# Designing a nanobody against the protease Prp

A phenylalanine lies exposed on a strand of the target, with leucine, methionine and charged side chains around it. That target is the ribosomal processing cysteine protease Prp from Clostridiaceae, and the binder is a nanobody. All structures and binding outcomes described here come from computation, and none has been measured.

Target sequence: MIIIRVTRDQEKNIISYLVKGHADYAERGEDIVCASISILAQTAILALHEIAEIDIMYEVNDGHVFCKLPDDLSSDQREKARIILDTLYIGIKGTQGMYGRYIDLRDEEV

Starting nanobody: QVQLQESGGGLVQAGGSLRLSCAASGSISEILLTGWYRQAPGKEREFVAAILASGETDYRDSVKGRFTISRDNAKNTVYLQMNSLKPEDTAVYYCAADAFYSDRLRHYWGQGTQVTVSS

Backbone model:
Amino acid sequence: MIIIRVTRDQEKNIISYLVKGHADYAERGEDIVCASISILAQTAILALHEIAEIDIMYEVNDGHVFCKLPDDLSSDQREKARIILDTLYIGIKGTQGMYGRYIDLRDEEV
Amino acid sequence: QVQLQESGGGLVQAGGSLRLSCAASGSISEILLTGWYRQAPGKEREFVAAILASGETDYRDSVKGRFTISRDNAKNTVYLQMNSLKPEDTAVYYCAADAFYSDRLRHYWGQGTQVTVSS
């Protein structure tokens, strides 16, 4: 089971996310569900840094991705982050539609 | 359930130092990020500093070089060393943590500790 938790502010914008666990869909190295979620979560980190120019706080290790937006973003950075993180969420929802028994996605409000 | 307890606040003259402590208790095995926020009367709460479980840190620009966040894993305590204090640093300081607890990503707040910097 891949656990995905997304935290939203009062305006419903994503401000942090956690991806942890393993899908157990296939053997290691052949698990397309794990690979799909991993690339989505890590691509979002890269886009936040390279496109939105945000120095985000994040942690990536075996079976664990955590990302949190800083509070002091400019309006331009906030708009770019909103688009990037909403795109991540759409990608996760699409993957969940195909492999739903392997993905536990929940939204949390601050 | 994670519980956060701040201590170390007080009255200090400009240019002085204080060390704030944030002791975490309860279900603390998966604290992902611990941070300090502050709120002056009539103002919005603002970010001060944060430390990831990995030890990586971040700071508000106005405190860089003056404040240092650190963690003692043996005591489950995060510290904010505040040097070269200015009257503008006067605020209630809150500890906050992001933790994975009971299958959820949760955000916890302490009760706050007052820091007053006199000129």

Numbering is sequential along each chain, with no antibody scheme. The phenylalanine is target Phe66, and all three binding loops, CDR1, CDR2 and CDR3, touch it. Each candidate makes replacements in the parent sequence, the best nanobody so far, and is compared with it.

1. What does Leu33Gln + Phe100Leu + Arg104Tyr do? Prediction: binding is weaker. In the parent sequence, Leu33 rests on target Met57, Phe66 and Lys68, Phe100 covers target Ile3, Leu18 and Lys20, and Arg104 pairs with target Glu108. Losing nonpolar surface or charge could matter, but the candidate has no reliable pose and the effects cannot be separated.

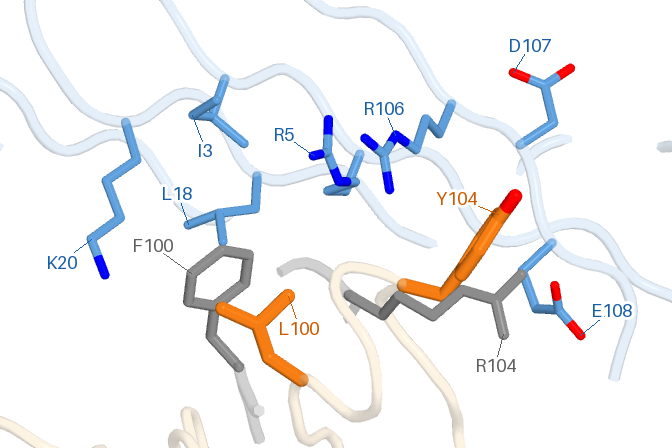
Arg104Tyr and Phe100Leu near target Ile3, Leu18 and Glu108, with old side chains gray, new ones orange and target residues blue. Throughout, dashed lines are the polar contacts of just the one model drawn; only those that persist from model to model count as bonds in the text.

2. How does Leu52Tyr fare in CDR2? Prediction: binding is much weaker. The leucine fits against target Met57, Tyr58 and Phe66. A longer, rigid ring may not suit that space, although the new contacts are too uncertain to confirm this.

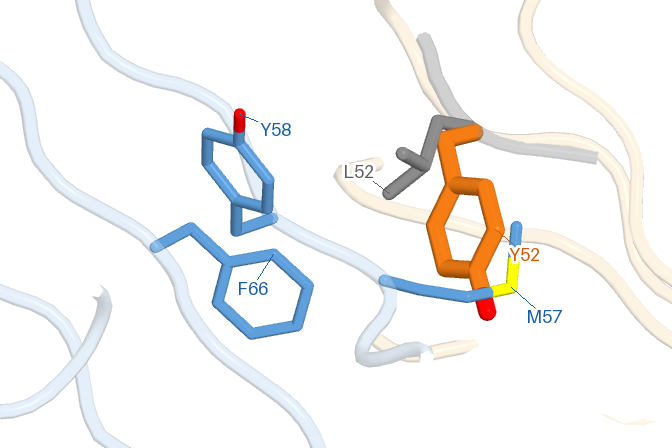
Leu52Tyr laid onto the parent pose, beside target Met57, Tyr58 and Phe66.

3. What follows from Asp103Tyr in CDR3? Prediction: binding weakens sharply. The aspartate forms salt bridges with target Arg5 and Arg106 and a backbone hydrogen bond with Arg5, while lying near the like charge of target Asp104. Tyrosine trades charge for bulk, a plausible cost, and the nanobody cannot be placed with confidence.

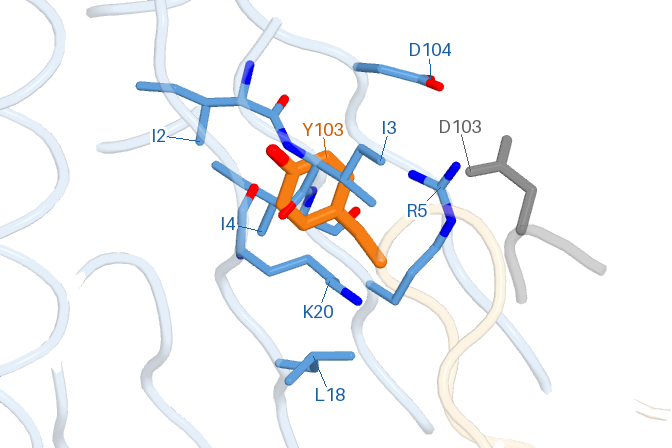
Asp103Tyr overlaid on the parent pose, near target Ile3, Arg5 and Asp104.

4. What about Asp58Asn + Phe100Ala + Asp103Gly? Prediction: far weaker binding. Binder Asp58, which touches target Met57, becomes neutral, while CDR3 loses both the ring over target Leu18 and the acid facing the arginines. No dependable pose emerges to show what each replacement does.

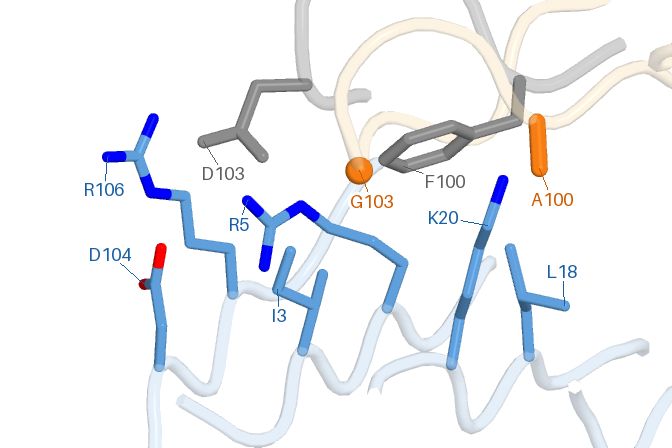
Asp103Gly and Phe100Ala with target Arg5, Leu18, Lys20 and Arg106.

5. What does Asp103Gly do alone? Prediction: binding is again much weaker. This replacement is therefore enough for a large loss without the other two. Glycine cannot form the salt bridges to target Arg5 and Arg106 and may loosen the loop, though its placement is unresolved.

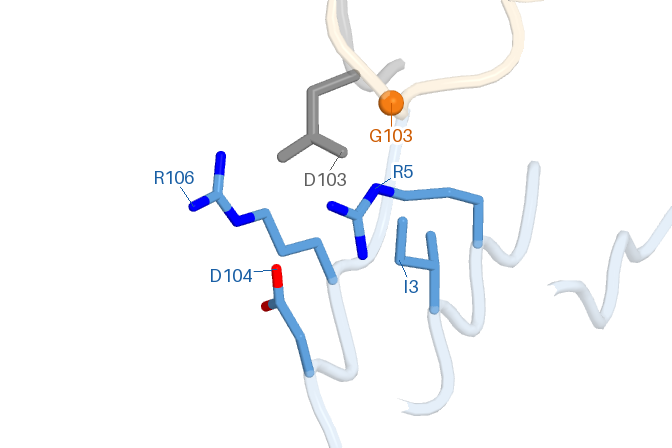
Asp103Gly on the parent pose, facing target Arg5, Asp104 and Arg106.

6. How does Leu105Trp compare? Prediction: it weakens binding greatly. This CDR3 leucine nestles against target Arg5, Tyr17 and Phe66. Tryptophan is also hydrophobic, so size or shape is the likelier problem, but there is no trustworthy structure to check.

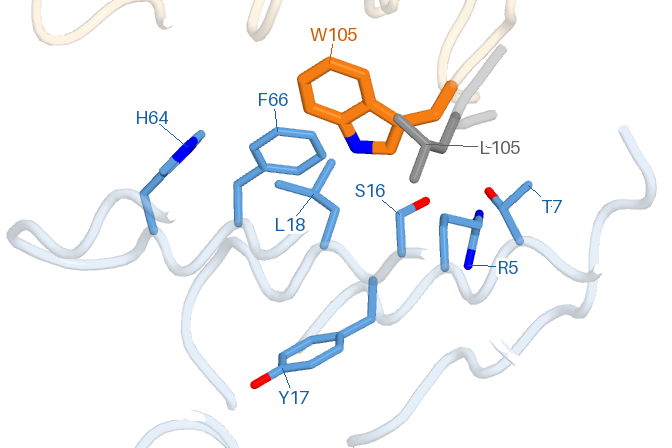
Leu105Trp superimposed on the parent pose, among target Arg5, Tyr17, Leu18 and Phe66.

7. What happens with Asp98Gly in CDR3? Prediction: binding becomes far weaker. The aspartate lies against target Phe66 and makes a salt bridge with target Lys68. Glycine has no side chain for either job, which may be why the complex finds no convincing arrangement.

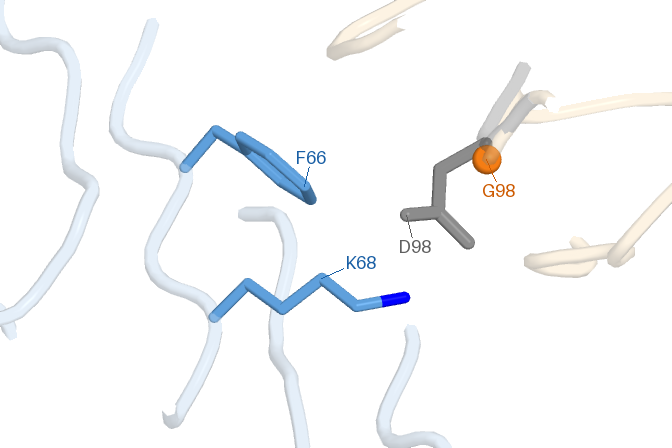
Asp98Gly laid onto the parent pose, with target Phe66 and Lys68.

8. Where does Ser54Arg + Asp98Leu + Arg104Asn lead? Prediction: to much weaker binding. The small serine beside target Glu59 grows large, and the charges that pair with target Lys68 and Glu108 disappear. Those salt bridges are reasonable suspects, but the pose is uncertain and no replacement is isolated.

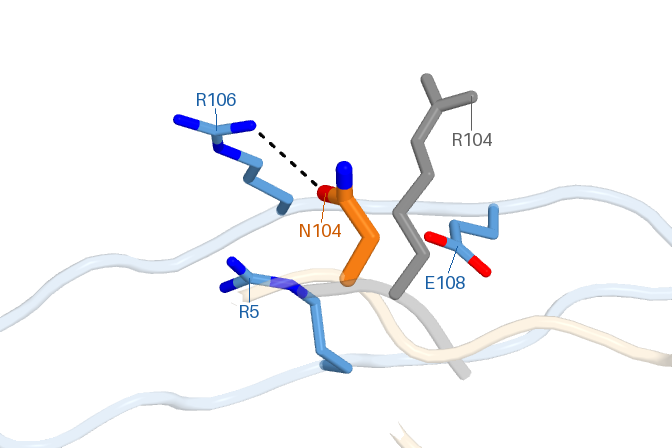
Arg104Asn beside target Arg5, Arg106 and Glu108.

9. What is the effect of Glu30Arg in CDR1? Prediction: binding is far weaker. The glutamate forms a salt bridge with target Lys20. Reversing its charge probably turns attraction into repulsion, although the arginine's position cannot be established.

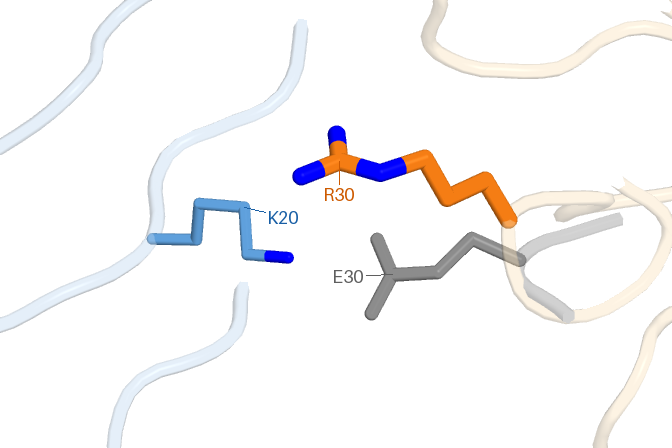
Glu30Arg overlaid on the parent pose, next to target Lys20.

10. How does Leu32Tyr fare in the same loop? Prediction: binding is much stronger. The leucine touches target Leu18 and Phe66, and tyrosine keeps both while reaching target His64. Binder Leu105 also gains contact with Leu18. The broad ring seems to cover this partly aromatic patch more fully. This candidate becomes the parent sequence.

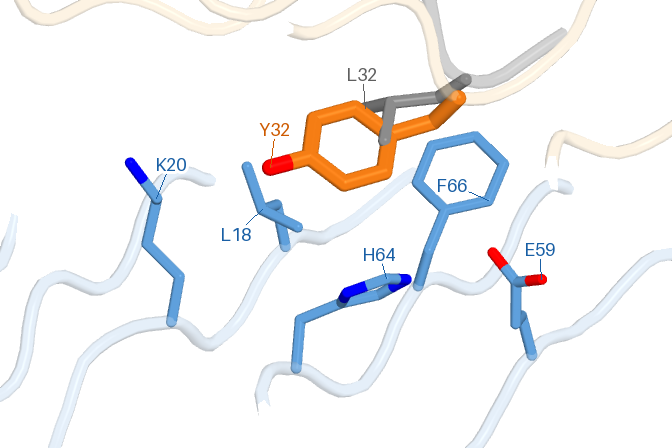
Leu32Tyr with target Leu18, His64 and Phe66.

11. What does Asp103Ala do to the new parent sequence? Prediction: binding weakens. Alanine keeps the backbone hydrogen bond with target Arg5 but loses the salt bridges to Arg5 and Arg106, and binder Leu105 leaves target Tyr17. Relief from the like charge of target Asp104 apparently does not compensate.

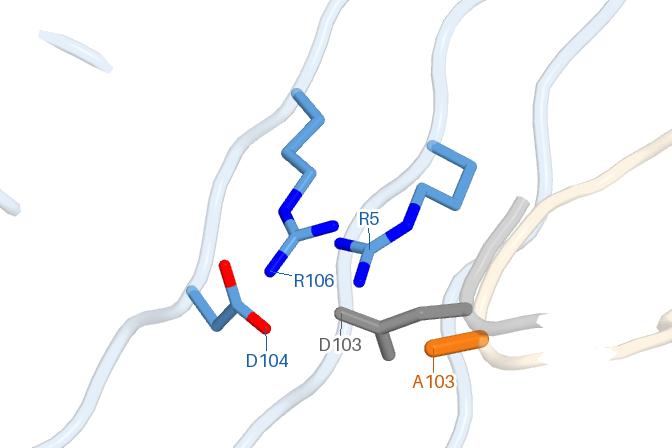
Asp103Ala facing target Arg5, Asp104 and Arg106.

12. How does Asp103Gly behave with binder Tyr32 present? Prediction: much weaker binding. The contacts with the target arginines give way to an unresolved complex. Alanine also lacks the charge yet costs less, which suggests that glycine's flexibility adds a penalty.

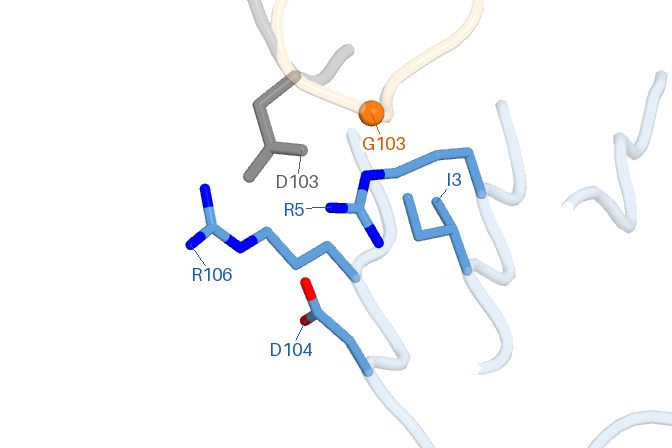
Asp103Gly placed on the parent pose, near target Ile3, Arg5 and Arg106.

13. And Asp103Tyr in this background? Prediction: binding is far weaker here too. Tyrosine cannot replace the salt bridges to the target arginines, and no clear pose results. Among the residues tried here, a short acid appears to suit the site best.

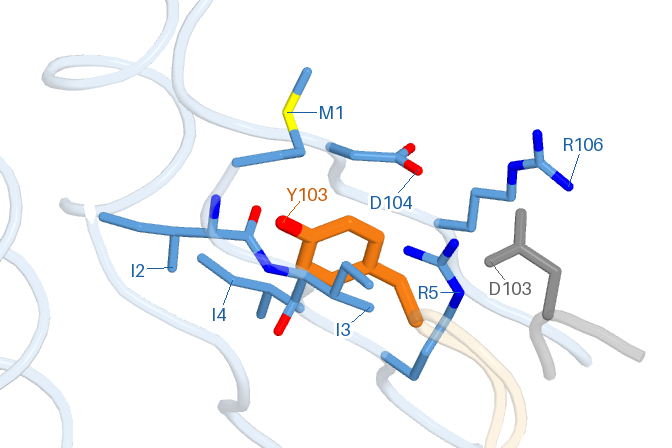
Asp103Tyr on the parent pose, with target Ile3, Arg5 and Arg106.

14. What comes of Glu56Leu + Asp98Met + Leu105Tyr? Prediction: binding weakens greatly. Binder Glu56 only grazes target Met57 and Tyr58, whereas Asp98 pairs with target Lys68 and Leu105 meets target Thr7, Tyr17, Leu18 and Phe66. The CDR3 replacements look more disruptive, but their shares are unknown, as are the new contacts.

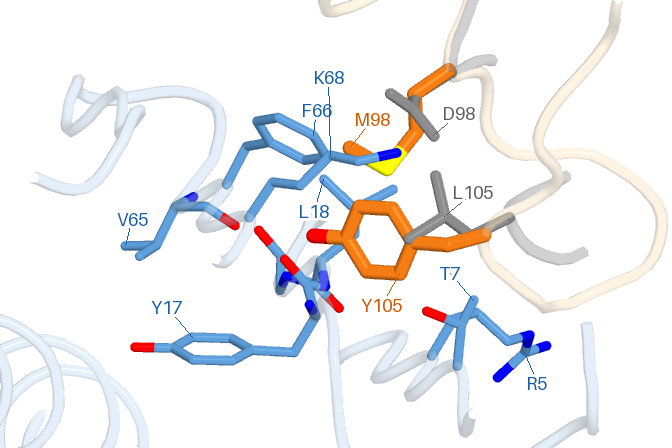
Leu105Tyr and Asp98Met laid onto the parent pose, among target Tyr17, Leu18, Phe66 and Lys68.

15. What happens with Asp58Tyr in CDR2? Prediction: binding is stronger. The aspartate simply touches target Met57. Tyrosine lies against target Ile56 and Met57 and hydrogen bonds to the backbone of target Ile56 and Tyr58, so its reach and hydroxyl probably help. Binder Leu33 and framework Phe47 gain contact with Met57, and Phe47 makes a backbone hydrogen bond with target Asp71. Meanwhile, binder Leu52 leaves Met57 and Leu105 leaves target Tyr17. The replacement is carried forward.

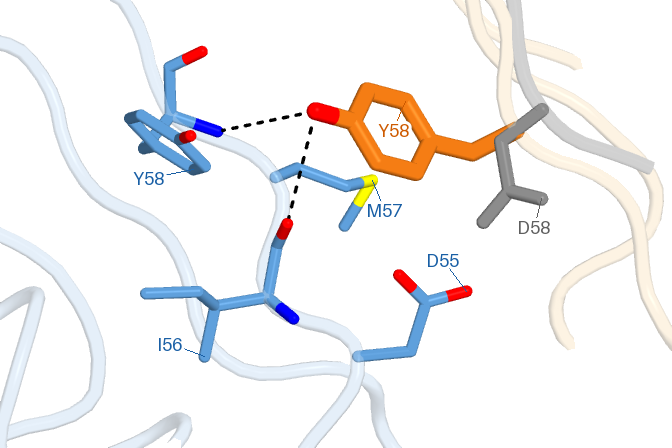
Asp58Tyr alongside target Ile56, Met57 and Tyr58.

16. How does Asp98Pro compare? Prediction: far weaker binding. Proline still touches target Phe66 but loses target Lys68, salt bridge included. Other contacts shift too, with binder Tyr58 leaving target Ile56 and binder His107 meeting target Thr7. Proline may distort the loop, but the large loss with glycine suggests that the missing acid matters in both.

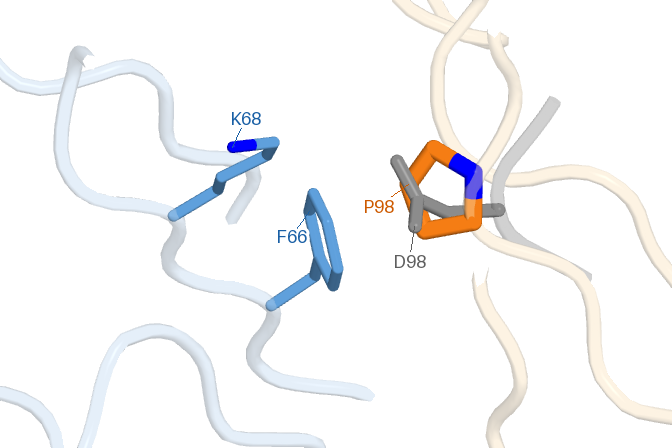
Asp98Pro beside target Phe66 and Lys68.

17. What does Ser29Asp + Ala53Tyr + Glu56Gly do? Prediction: it strengthens binding. Binder Ala53 only brushes target Glu59, while Tyr53 rests on target His64. Binder Ser54 trades packing on Glu59 for a hydrogen bond to target Asn61, and Leu105 shifts from target Phe66 to Arg5. Positions 29 and 56 make no lasting contact before or after. The new ring is a plausible contributor, but no candidate tests it alone. All three replacements join the parent sequence.

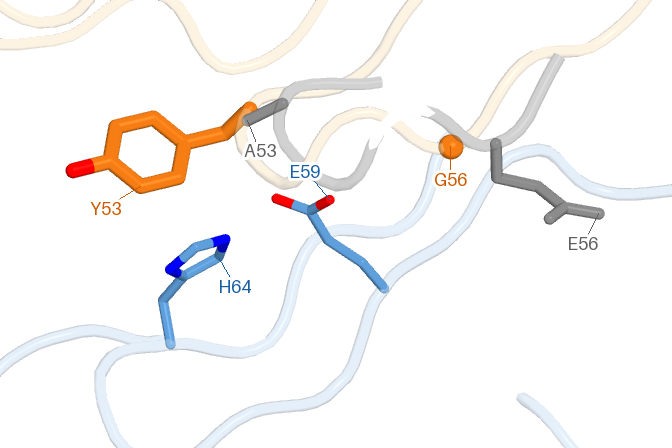
Ala53Tyr and Glu56Gly with target Glu59 and His64.

18. What about Tyr53Glu + Phe100Leu + His107Glu? Prediction: binding is weaker. Binder Glu53 gives up target His64 and sits near the like charge of target Glu59, and Ser54 loses its bond to target Asn61. Leu100 keeps target Leu18 but not Ile3 or Lys20. Glu107 turns a hydrogen bond with target Lys68 into a salt bridge, and binder Leu105 rearranges its contacts. Together, the losses seem to outweigh the gains.

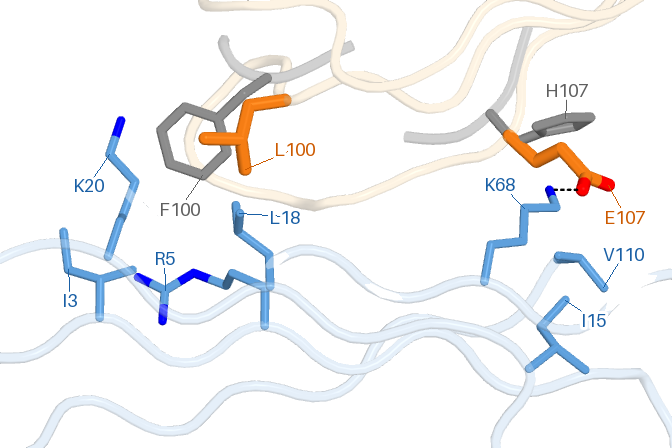
Phe100Leu and His107Glu with target Ile3, Leu18, Lys20 and Lys68.

19. What follows from Leu52Arg? Prediction: binding becomes much weaker. The leucine now lies against target Tyr58 and Glu59. Arginine instead hydrogen bonds to that tyrosine's backbone and forms a salt bridge with Glu59. However, binder Leu33 loses target Lys68, Ser54 loses target Asn61, and Leu105 moves from target Arg5 to Tyr17 and Phe66. As with tyrosine here, a larger residue may unsettle the surrounding fit.

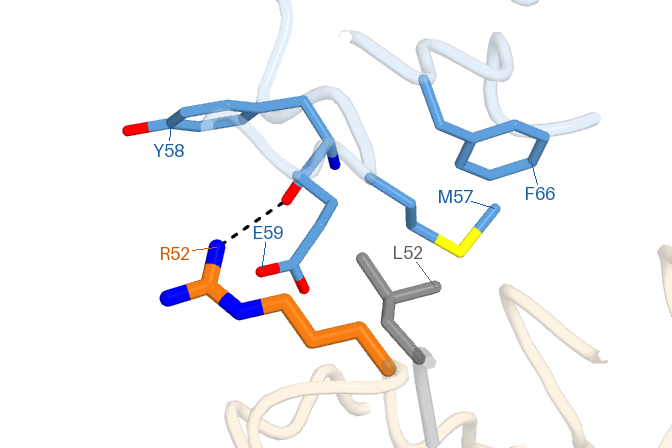
Leu52Arg among target Met57, Tyr58, Glu59 and Phe66.

The best design overall is candidate 17, which carries Ser29Asp + Leu32Tyr + Ala53Tyr + Glu56Gly + Asp58Tyr. Its predicted binding is much stronger than that of the starting nanobody, and its interface is modelled with confidence.

Final sequence: QVQLQESGGGLVQAGGSLRLSCAASGSIDEIYLTGWYRQAPGKEREFVAAILYSGGTYYRDSVKGRFTISRDNAKNTVYLQMNSLKPEDTAVYYCAADAFYSDRLRHYWGQGTQVTVSS

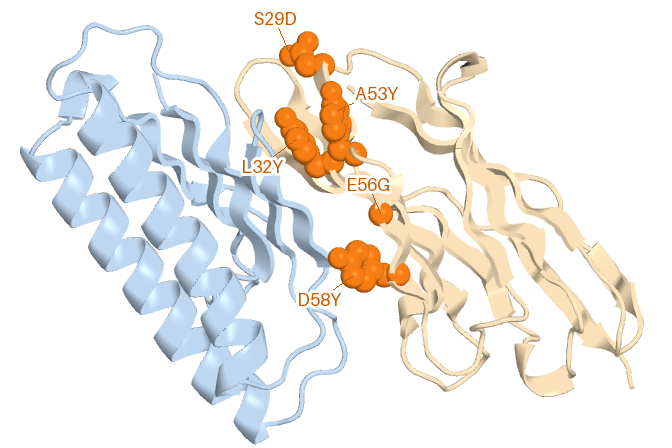
The final complex, with the target pale blue, the binder pale orange and side chains that differ from the start as orange spheres.

The predictions favor a binder with aromatic rings at selected positions. The clearest is Tyr32, over target Leu18, His64 and Phe66, followed by binder Tyr58, against target Met57 and the adjacent backbone. Tyr53 on target His64 and Phe100 on target Ile3, Leu18 and Lys20 also look useful, though their evidence comes only from combined replacements. The same caution applies to binder Leu33 on target Phe66 and binder Arg104 opposite target Glu108.

They also favor acids facing the target's basic residues: Glu30 for Lys20, Asp98 for Lys68, and Asp103 near Arg5. In the final model Asp103 shows only its backbone hydrogen bond, so salt bridges may not fully explain that preference. Binder positions 52 and 105 do best with leucine among the residues tried. The changes to avoid are enlarging those leucines, removing or reversing those acidic charges, and placing glycine at 98 or 103 or proline at 98.